# Side-chain swaps in an antibody Fv against a Geobacillus anti-sigma factor antagonist

The target is an anti-sigma factor antagonist from Geobacillus, or possibly one domain of it. Its site is mostly helical, with hydrophobic side chains interspersed among polar and charged ones. Everything said here about structures and binding comes from computed predictions, not from measurement.

Target sequence: MIVNMEGVKYINSAGLGVIADSVMAARARQKELVIAGVEGSLAEIFHIVKFSSFIKLFATEKEAMDYFSGE

Starting Fv: VH: QVQLKESGPGLVAPSQSLSITCTVSGFSLTDYSVHWVRQPPGKGLEWLGVIYFFGMTAYNSALMSRVSISKDNSKSQVFLKMKSLQTDDTAMYYCARLDIKIDRGYSRMDYWGQGTSVTVSS VL: QAVVTQESALTTSPGETVTLTCRSSTGAVTTSNYANWVQEKPDHLFTGLIGGTSNRVPGVPARFSGSLIGDKAALTITGAQTEDEAIYFCALDLDPVWVFGGGTKLTVL

Modelled complex:
Amino acid sequence: MIVNMEGVKYINSAGLGVIADSVMAARARQKELVIAGVEGSLAEIFHIVKFSSFIKLFATEKEAMDYFSGE
Amino acid sequence: QVQLKESGPGLVAPSQSLSITCTVSGFSLTDYSVHWVRQPPGKGLEWLGVIYFFGMTAYNSALMSRVSISKDNSKSQVFLKMKSLQTDDTAMYYCARLDIKIDRGYSRMDYWGQGTSVTVSS
Amino acid sequence: QAVVTQESALTTSPGETVTLTCRSSTGAVTTSNYANWVQEKPDHLFTGLIGGTSNRVPGVPARFSGSLIGDKAALTITGAQTEDEAIYFCALDLDPVWVFGGGTKLTVL
Repeated sequence: MIVNMEGVKYINSAGLGVIADSVMAARARQKELVIAGVEGSLAEIFHIVKFSSFIKLFATEKEAMDYFSGE
Repeated sequence: QVQLKESGPGLVAPSQSLSITCTVSGFSLTDYSVHWVRQPPGKGLEWLGVIYFFGMTAYNSALMSRVSISKDNSKSQVFLKMKSLQTDDTAMYYCARLDIKIDRGYSRMDYWGQGTSVTVSS
Repeated sequence: QAVVTQESALTTSPGETVTLTCRSSTGAVTTSNYANWVQEKPDHLFTGLIGGTSNRVPGVPARFSGSLIGDKAALTITGAQTEDEAIYFCALDLDPVWVFGGGTKLTVL
């Protein structure tokens, strides 16, 4: 499952919580959720909150799609 | 008013398990993360792990096979569980709040609990 | 395993400026390590002073400042006071884990 955040420059703690809940819900069903479109200021946000340590992040949707097709 | 308070068993026999509860008030566990830290007698601080506001955890690599952290946001409680205790697990155990401000670019351990003493002895 | 190193003890006098340092075995300390400074007073009273290198916790006196000096994080007390006699710990975020230093006992004579 790919969540595309292309063009998103900011997200608050409530939005981060929704993403984390979705990742955990996917894992409970033996599925993986990844995030695409993570660049610039959004990448800085995801780094400080440690999302980069728990969730696979990609700069583009194509990179995320390639990740899944390589499996 | 921001407060954290640890509650634990005091005395634990070797090879048994430890459960400590951190009860928080004055803030929401959906907005703030919580560290667990211990201090053996006469020694410095050892970080045990963290539960982030979004519910994921990270642990001290030397202890991660024995340590588990969870929380109940609705009860304002964070739980530390630790198995296979030995005498060198004797320490003061603390919970501490981690404040992450995305738009300010900082991560800050601001408030600490008073600690709870755990002695591992037969 | 990463080690965070601090001076074991420092002595200063009231009114003097003193700087405590915090070094990582993994390399230079940067702003991405979000250096924290925590004060311990008797009996086991822990108070956060600074996090994110330089960001003071509300209510902490302005004489406490945080910075990076060379490859280390630093806590500077400008105009030390007798009540500043304490043990000072640094903690570094070494992603996604945190590591505490051994603590510096500051004596103010």

Binder residues are labelled VH or VL and numbered sequentially along each chain, without an antibody numbering scheme. Initially, VH Tyr52, Phe53, Phe54 and Met56 in CDR-H2 cover a patch that includes target Leu16, Ala20, Val49 and Phe54. CDR-H3 meets target Ile45, Ile48 and Val49, while VL reaches target Ile48, Lys50 and Ser53. Each step modifies the best design so far, the incumbent, and is judged against it.

## Step 1: VL Asp93 to Asn

VL Asp93 in CDR-L3 forms a salt bridge with target Lys50. With Asn in its place, the design is predicted to bind worse and is set aside. No reliable pose emerges, but since Asn keeps the size and removes the charge, loss of the ion pair is the likely cause.

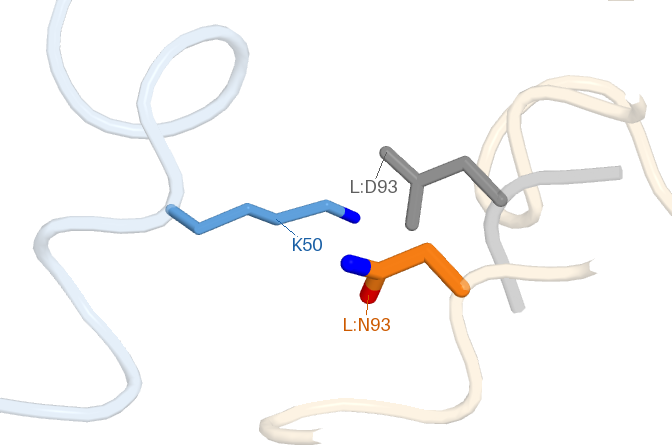
VL Asp93 to Asn beside target Lys50, with the old side chain gray, the new one orange and the target blue. The close-ups each come from a single predicted structure, whose polar contacts are dashed; the text goes by what most predictions agree on, which may be fewer bonds.

## Step 2: VH Tyr52 to Trp

VH Tyr52 rests against target Lys50 and Phe54. The Trp variant underperforms in silico, so Tyr stays. The modelled complex is too uncertain to assign contacts, though the larger indole may not fit the available space.

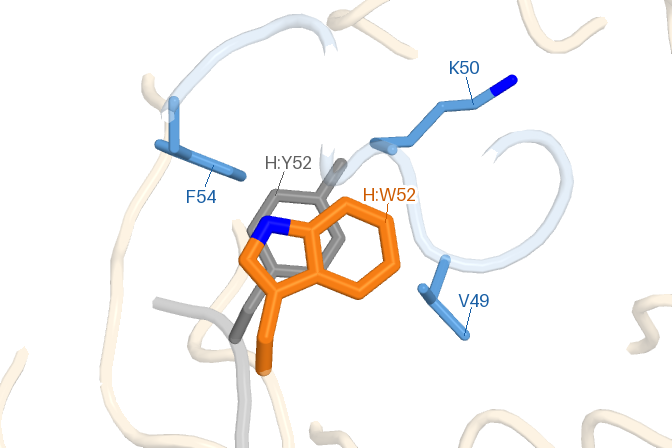
VH Tyr52 to Trp, with target Val49, Lys50 and Phe54.

## Step 3: VH Thr57 to Pro and VL Pro96 to Gly

VH Thr57 in CDR-H2 grazes target Phe54, and VL Pro96 in CDR-L3 leans on target Ser53. This pair is predicted to bind worse and is dropped. Its placement is uncertain. Pro restricts a backbone and Gly loosens it, so either swap could disturb its loop.

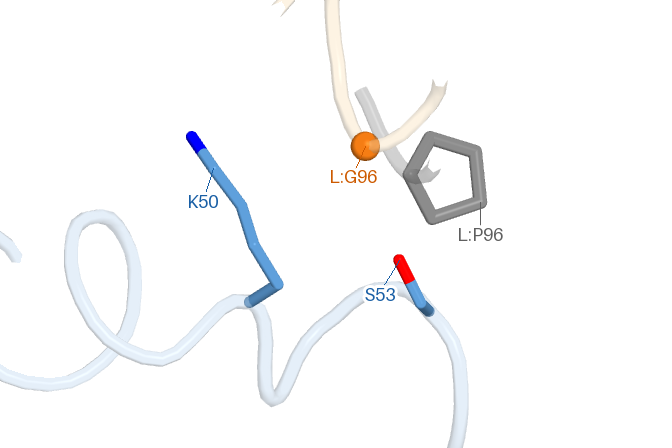
VL Pro96 to Gly, with target Lys50 and Ser53.

## Step 4: VH Tyr52 to Phe

This swap removes the hydroxyl from the ring lying against target Lys50 and Phe54. Predicted binding is about the same, and the incumbent stands. Phe keeps both contacts and adds target Val49, while VL Tyr34 gains packing and a hydrogen bond with target Glu44. The hydroxyl at VH 52 appears dispensable.

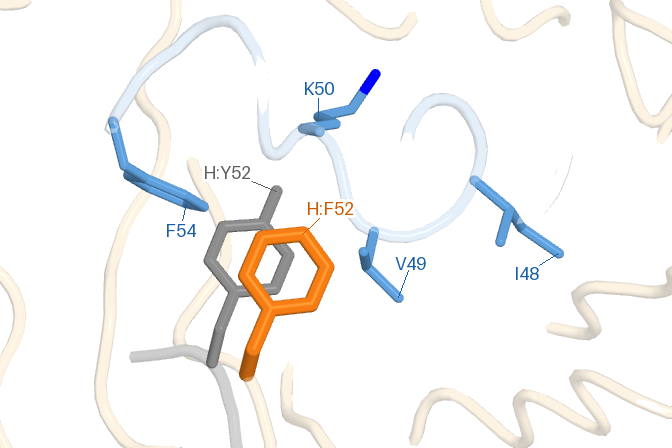
VH Tyr52 to Phe, with target Ile48, Val49, Lys50 and Phe54.

## Step 5: VH Asp31 to Glu and VL Pro96 to Ala

VH Asp31 in CDR-H1 only brushes target Ser13, whereas VL Pro96 sits against target Ser53. The variant underperforms in silico and is discarded. It has no dependable pose, and either the longer acid or the loss of proline's rigidity could be responsible.

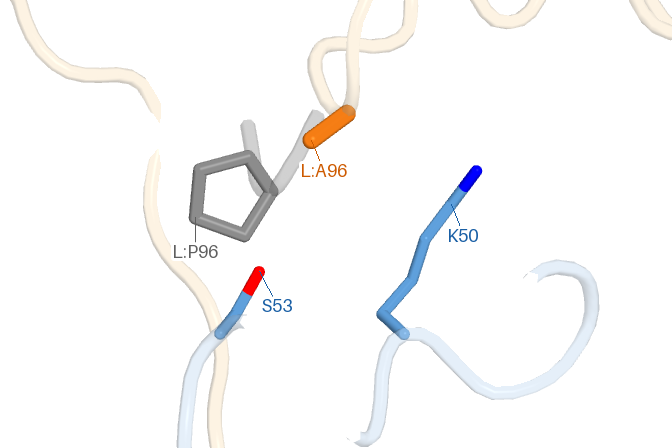
VL Pro96 to Ala, with target Lys50 and Ser53.

## Step 6: VH Tyr52 to Glu and VH Ser107 to Gly

VH Tyr52 contacts target Lys50 and Phe54, while VH Ser107 in CDR-H3 has no lasting partner on the target. The design is predicted to bind worse, and neither swap is kept. Its contacts cannot be assigned. Glu might in principle pair with the lysine, but it plausibly sacrifices useful ring packing, and Gly may also loosen CDR-H3.

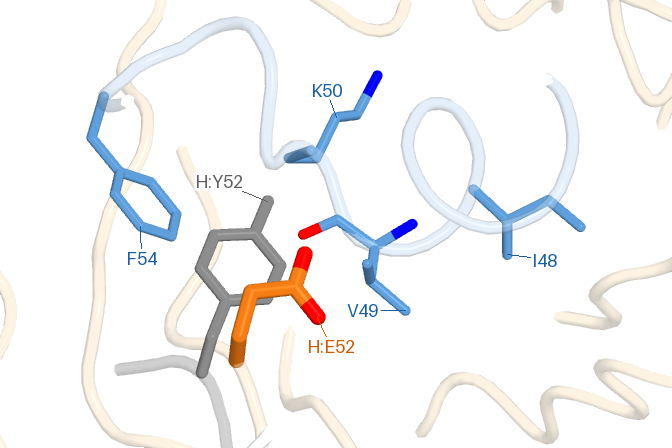
VH Tyr52 to Glu, with target Ile48, Val49, Lys50 and Phe54.

## Step 7: VH Ile100 to Leu and VH Tyr106 to Arg

In CDR-H3, VH Ile100 packs against target Ile48 and VH Tyr106 skims it. Together the swaps underperform in silico, leaving the incumbent in place. No clear binding geometry results. Altered branching or a new charge near a hydrophobic residue could each be unfavorable.

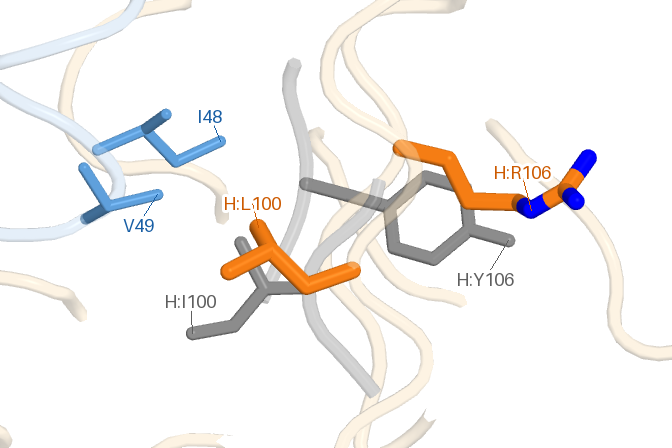
VH Ile100 to Leu and VH Tyr106 to Arg, with target Ile48 and Val49.

## Step 8: VH Phe54 to Tyr and VL Tyr34 to Trp

VH Phe54 sits among target Ala20, Val49, Phe51 and Phe54, and VL Tyr34 in CDR-L1 contacts target Ile48. The variant is predicted to bind far better and becomes the incumbent.

VH Tyr54 preserves the ring's packing and adds a hydrogen bond to the backbone of target Val49. The broader VL Trp34 spans target Ile48 and Lys50, and VH Met56 now reaches target Ile55. Both swaps plausibly help by extending existing contacts, but this step cannot divide the credit.

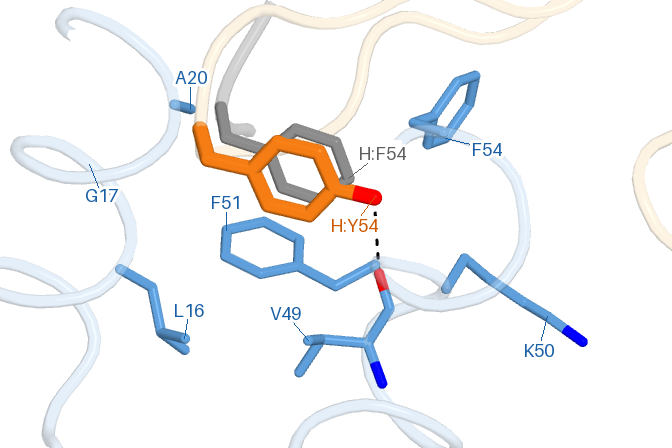
VH Phe54 to Tyr among target residues including Ala20, Val49, Phe51 and Phe54.

## Step 9: VH Phe53 to Val and VL Pro96 to His

VH Phe53 covers target Ser13, Leu16 and Val49, while VL Pro96 now has only marginal contact with target Ser53. The pair underperforms in silico by a wide margin and is rejected. The Fv cannot be placed with confidence. Val is probably too short to replace the ring, although His may also disrupt CDR-L3.

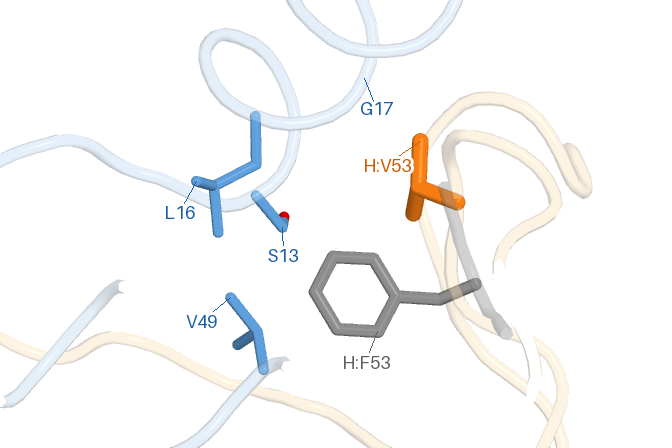
VH Phe53 to Val, with target Ser13, Leu16, Gly17 and Val49.

## Step 10: VL Leu94 to Tyr

VL Leu94 in CDR-L3 makes no consistent contact with the target. The Tyr variant outperforms the incumbent in silico and replaces it. Tyr likewise lacks a steady partner, but VL Asp95 gains packing against target Lys50, and VL Pro96 against target Phe54. The benefit may be indirect, through the way the loop presents these neighbors.

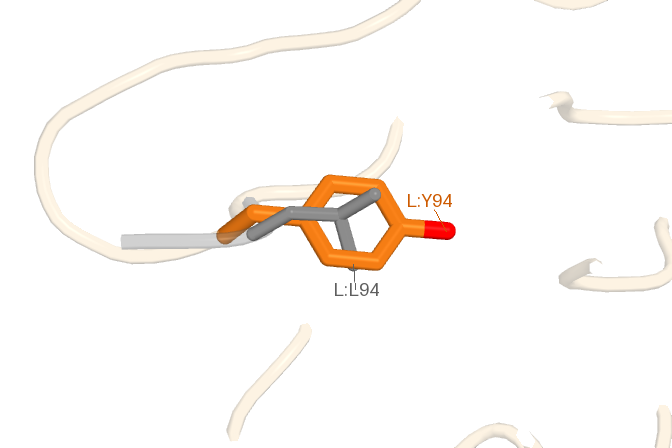
VL Leu94 to Tyr, with no target residue near enough to draw.

## Step 11: VH Tyr54 to Phe and VH Arg104 to Ser

VH Tyr54 packs into the hydrophobic patch and hydrogen-bonds to the target Val49 backbone, whereas VH Arg104 in CDR-H3 has no stable target contact. This design is predicted to bind far worse and is dropped. Phe retains target Ala20, Phe51 and Phe54 but loses both the bond and the packing at Val49. That suggests the hydroxyl matters, though VH Ser104, still without a partner, could act indirectly.

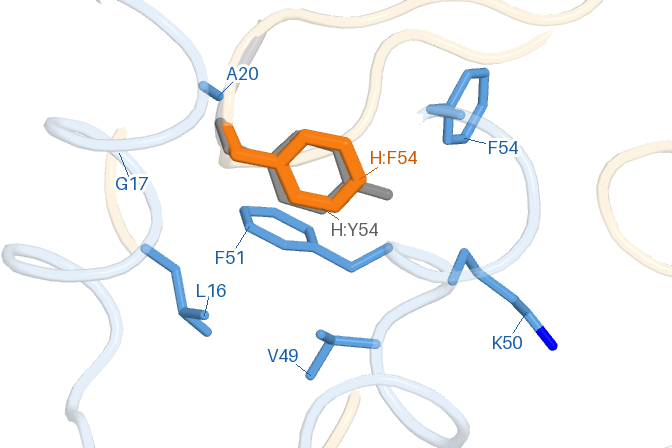
VH Tyr54 to Phe among target residues including Ala20, Val49, Phe51 and Phe54.

## Step 12: VH Leu98 to Phe

VH Leu98, early in CDR-H3, does not steadily engage the target. With Phe, the design underperforms heavily in silico, so Leu is retained. The ring gains no target contact, and VL Trp34 and Asp95 both lose their packing against target Lys50. Extra bulk within the Fv may displace the VL loops.

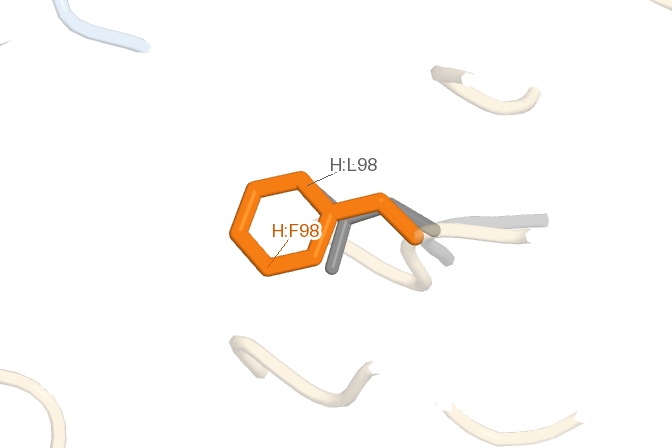
VH Leu98 to Phe, with no target residue close enough to show.

## Step 13: VH Thr30 to Ile

VH Thr30 in CDR-H1 lightly touches target Ser13. The swap leaves predicted binding essentially unchanged and is not adopted. Ile settles against target Ala14, but this small peripheral contact seems to add little.

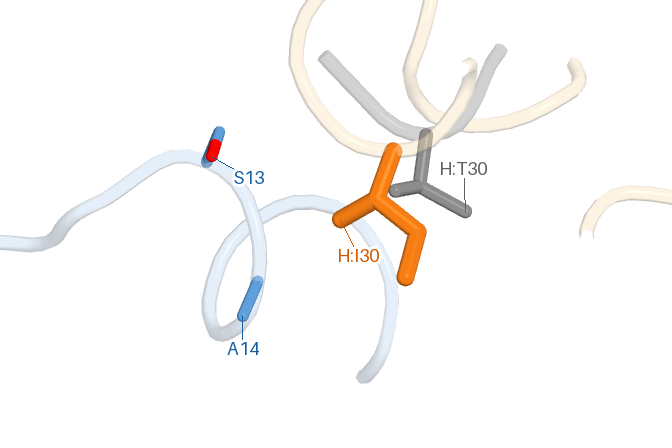
VH Thr30 to Ile, with target Ser13 and Ala14.

## Step 14: VH Gly105 to Pro and VL Asp95 to Glu

VH Gly105 in CDR-H3 grazes target Ile48, and VL Asp95 lies against target Lys50 while hydrogen-bonding to Ser53. The combination is predicted to bind worse, and the incumbent remains.

Pro packs against target Ile48, and Glu adds a salt bridge to target Lys50 but gives up the Ser53 bond. VH Ile100 gains target Val49 and Lys50, VH Ile102 trades target Val49 for Asn12, and VL Trp34 loses target Ile48. The new contacts apparently fail to compensate for those displaced.

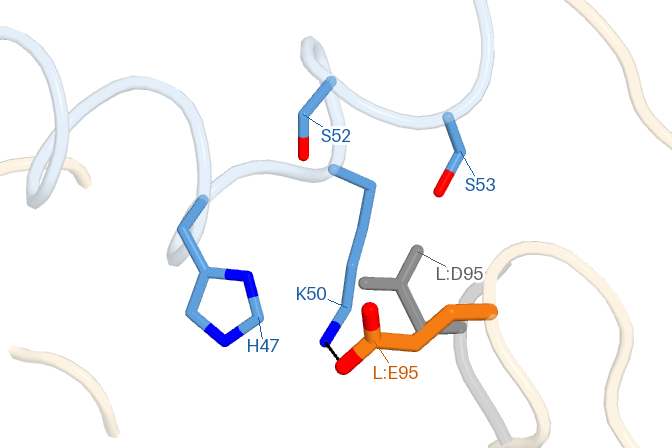
VL Asp95 to Glu, with target His47, Lys50, Ser52 and Ser53.

## Step 15: VH Phe53 to Arg and VH Lys101 to Ser

VH Phe53 lies across target Ser13, Leu16 and Val49, and VH Lys101 in CDR-H3 just reaches target Ile48. Predicted binding is far worse, and both swaps are discarded.

Arg only brushes target Ser13, while Ser keeps a faint contact with target Ile48. VH Tyr54 picks up target Leu16 and Gly17 but loses target Phe54 and its backbone hydrogen bond, and VH Met56 exchanges target Ala20 for Phe51. The VH Phe53 ring may therefore help seat all of CDR-H2, though its effect is not isolated.

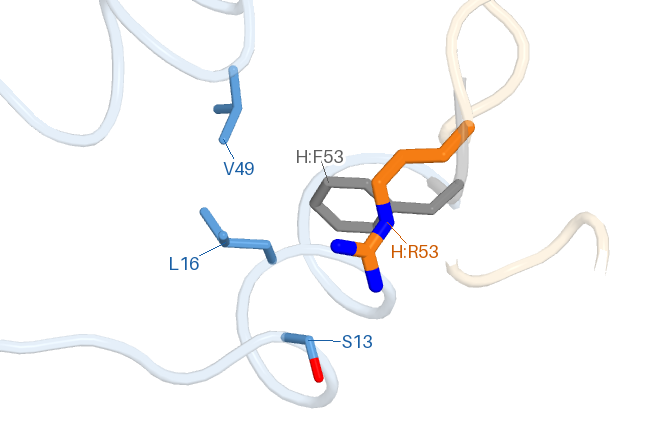
VH Phe53 to Arg, with target Ser13, Leu16 and Val49.

## Step 16: VH Ile100 to Val

In the incumbent, VH Ile100 makes only glancing contact with target Ile48. The shorter Val underperforms in silico and is not kept. It lightly touches target Ile48 and Val49, a change that does not explain the result.

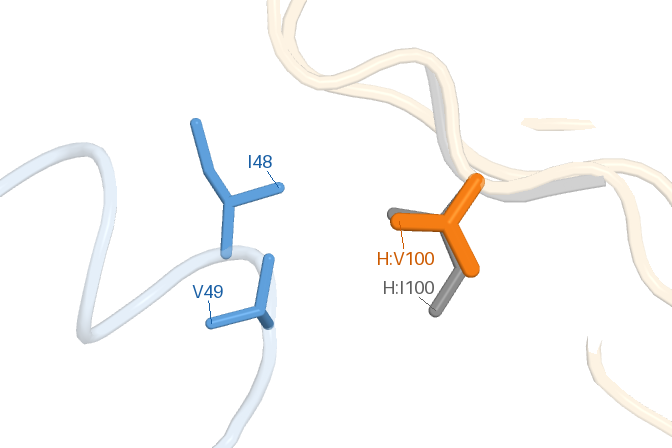
VH Ile100 to Val, with target Ile48 and Val49.

## Step 17: VH Thr57 to Met and VL Trp34 to Tyr

VH Thr57 skims target Phe54, and VL Trp34 covers target Ile48 and Lys50. The variant is predicted to bind worse and is set aside. Met remains marginal, and Tyr holds only target Ile48. VH Ile100 gains packing there, but VH Met56 loses target Ile55. This fits a preference for the larger ring at VL 34, without excluding a cost from VH Met57.

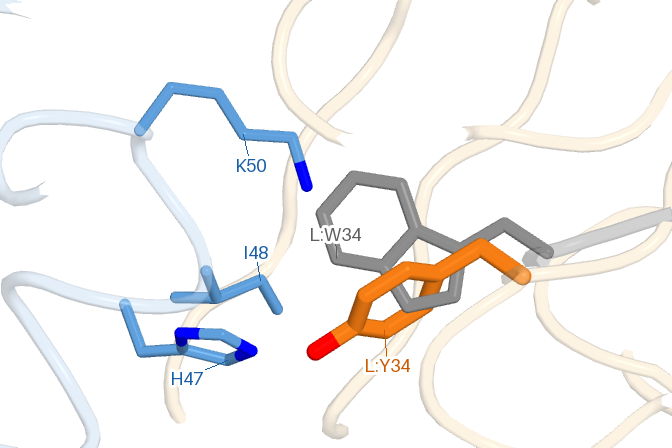
VL Trp34 to Tyr, with target His47, Ile48 and Lys50.

## Step 18: VH Thr30 to Ile and VH Arg108 to Glu

VH Thr30 brushes target Ser13, while VH Arg108 in CDR-H3 has no persistent target contact. This pair outperforms the incumbent in silico, and both swaps are kept.

Ile again meets target Ala14, Glu has no steady target partner, and VH Ile100 now packs against target Ile48. Because VH Thr30 to Ile alone is neutral on the same incumbent, the gain probably depends on VH Glu108, alone or together with Ile30. The charge reversal may adjust the position of CDR-H3.

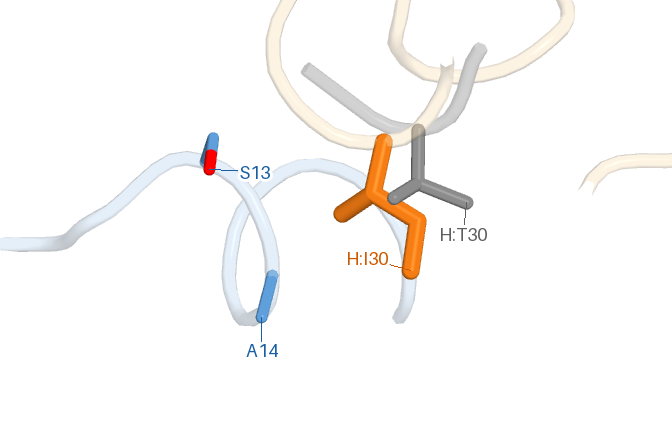
VH Thr30 to Ile beside target Ser13 and Ala14.

## The resulting design

The best design overall comes from step 18 and is predicted to bind far better than the starting Fv, with a confidently modelled interface. It carries VH Thr30 to Ile, Phe54 to Tyr and Arg108 to Glu, plus VL Tyr34 to Trp and Leu94 to Tyr.

Final Fv: VH: QVQLKESGPGLVAPSQSLSITCTVSGFSLIDYSVHWVRQPPGKGLEWLGVIYFYGMTAYNSALMSRVSISKDNSKSQVFLKMKSLQTDDTAMYYCARLDIKIDRGYSEMDYWGQGTSVTVSS VL: QAVVTQESALTTSPGETVTLTCRSSTGAVTTSNWANWVQEKPDHLFTGLIGGTSNRVPGVPARFSGSLIGDKAALTITGAQTEDEAIYFCALDYDPVWVFGGGTKLTVL

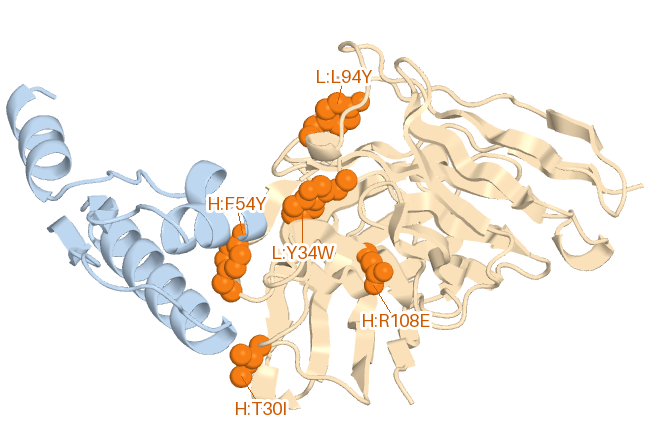
The final complex, with the target pale blue, the binder pale orange and side chains that differ from the start as orange spheres.

## What this target wants from a binder

The predictions favor an aromatic CDR-H2 over the hydrophobic patch. That means Tyr or Phe at VH 52, Phe at VH 53, and Tyr at VH 54, where it can hydrogen-bond to the target Val49 backbone. VH Met56, Ile100 and Ile102 extend the nonpolar surface, as does Trp at VL 34 against target Ile48.

Around target Lys50 and Ser53, they favor a negative charge at VL 93, with Asp95 and Pro96 retained. Positions without steady target contact also count, with Tyr preferred at VL 94, Leu at VH 98 and probably Glu at VH 108.

Single swaps argue against neutralizing VL Asp93, enlarging VH Tyr52 or Leu98, and shortening VH Ile100. Paired swaps argue, less directly, against replacing VH Phe53, VH Tyr54 or VL Pro96. Added contacts are not in themselves a predicted gain, especially when they displace existing ones.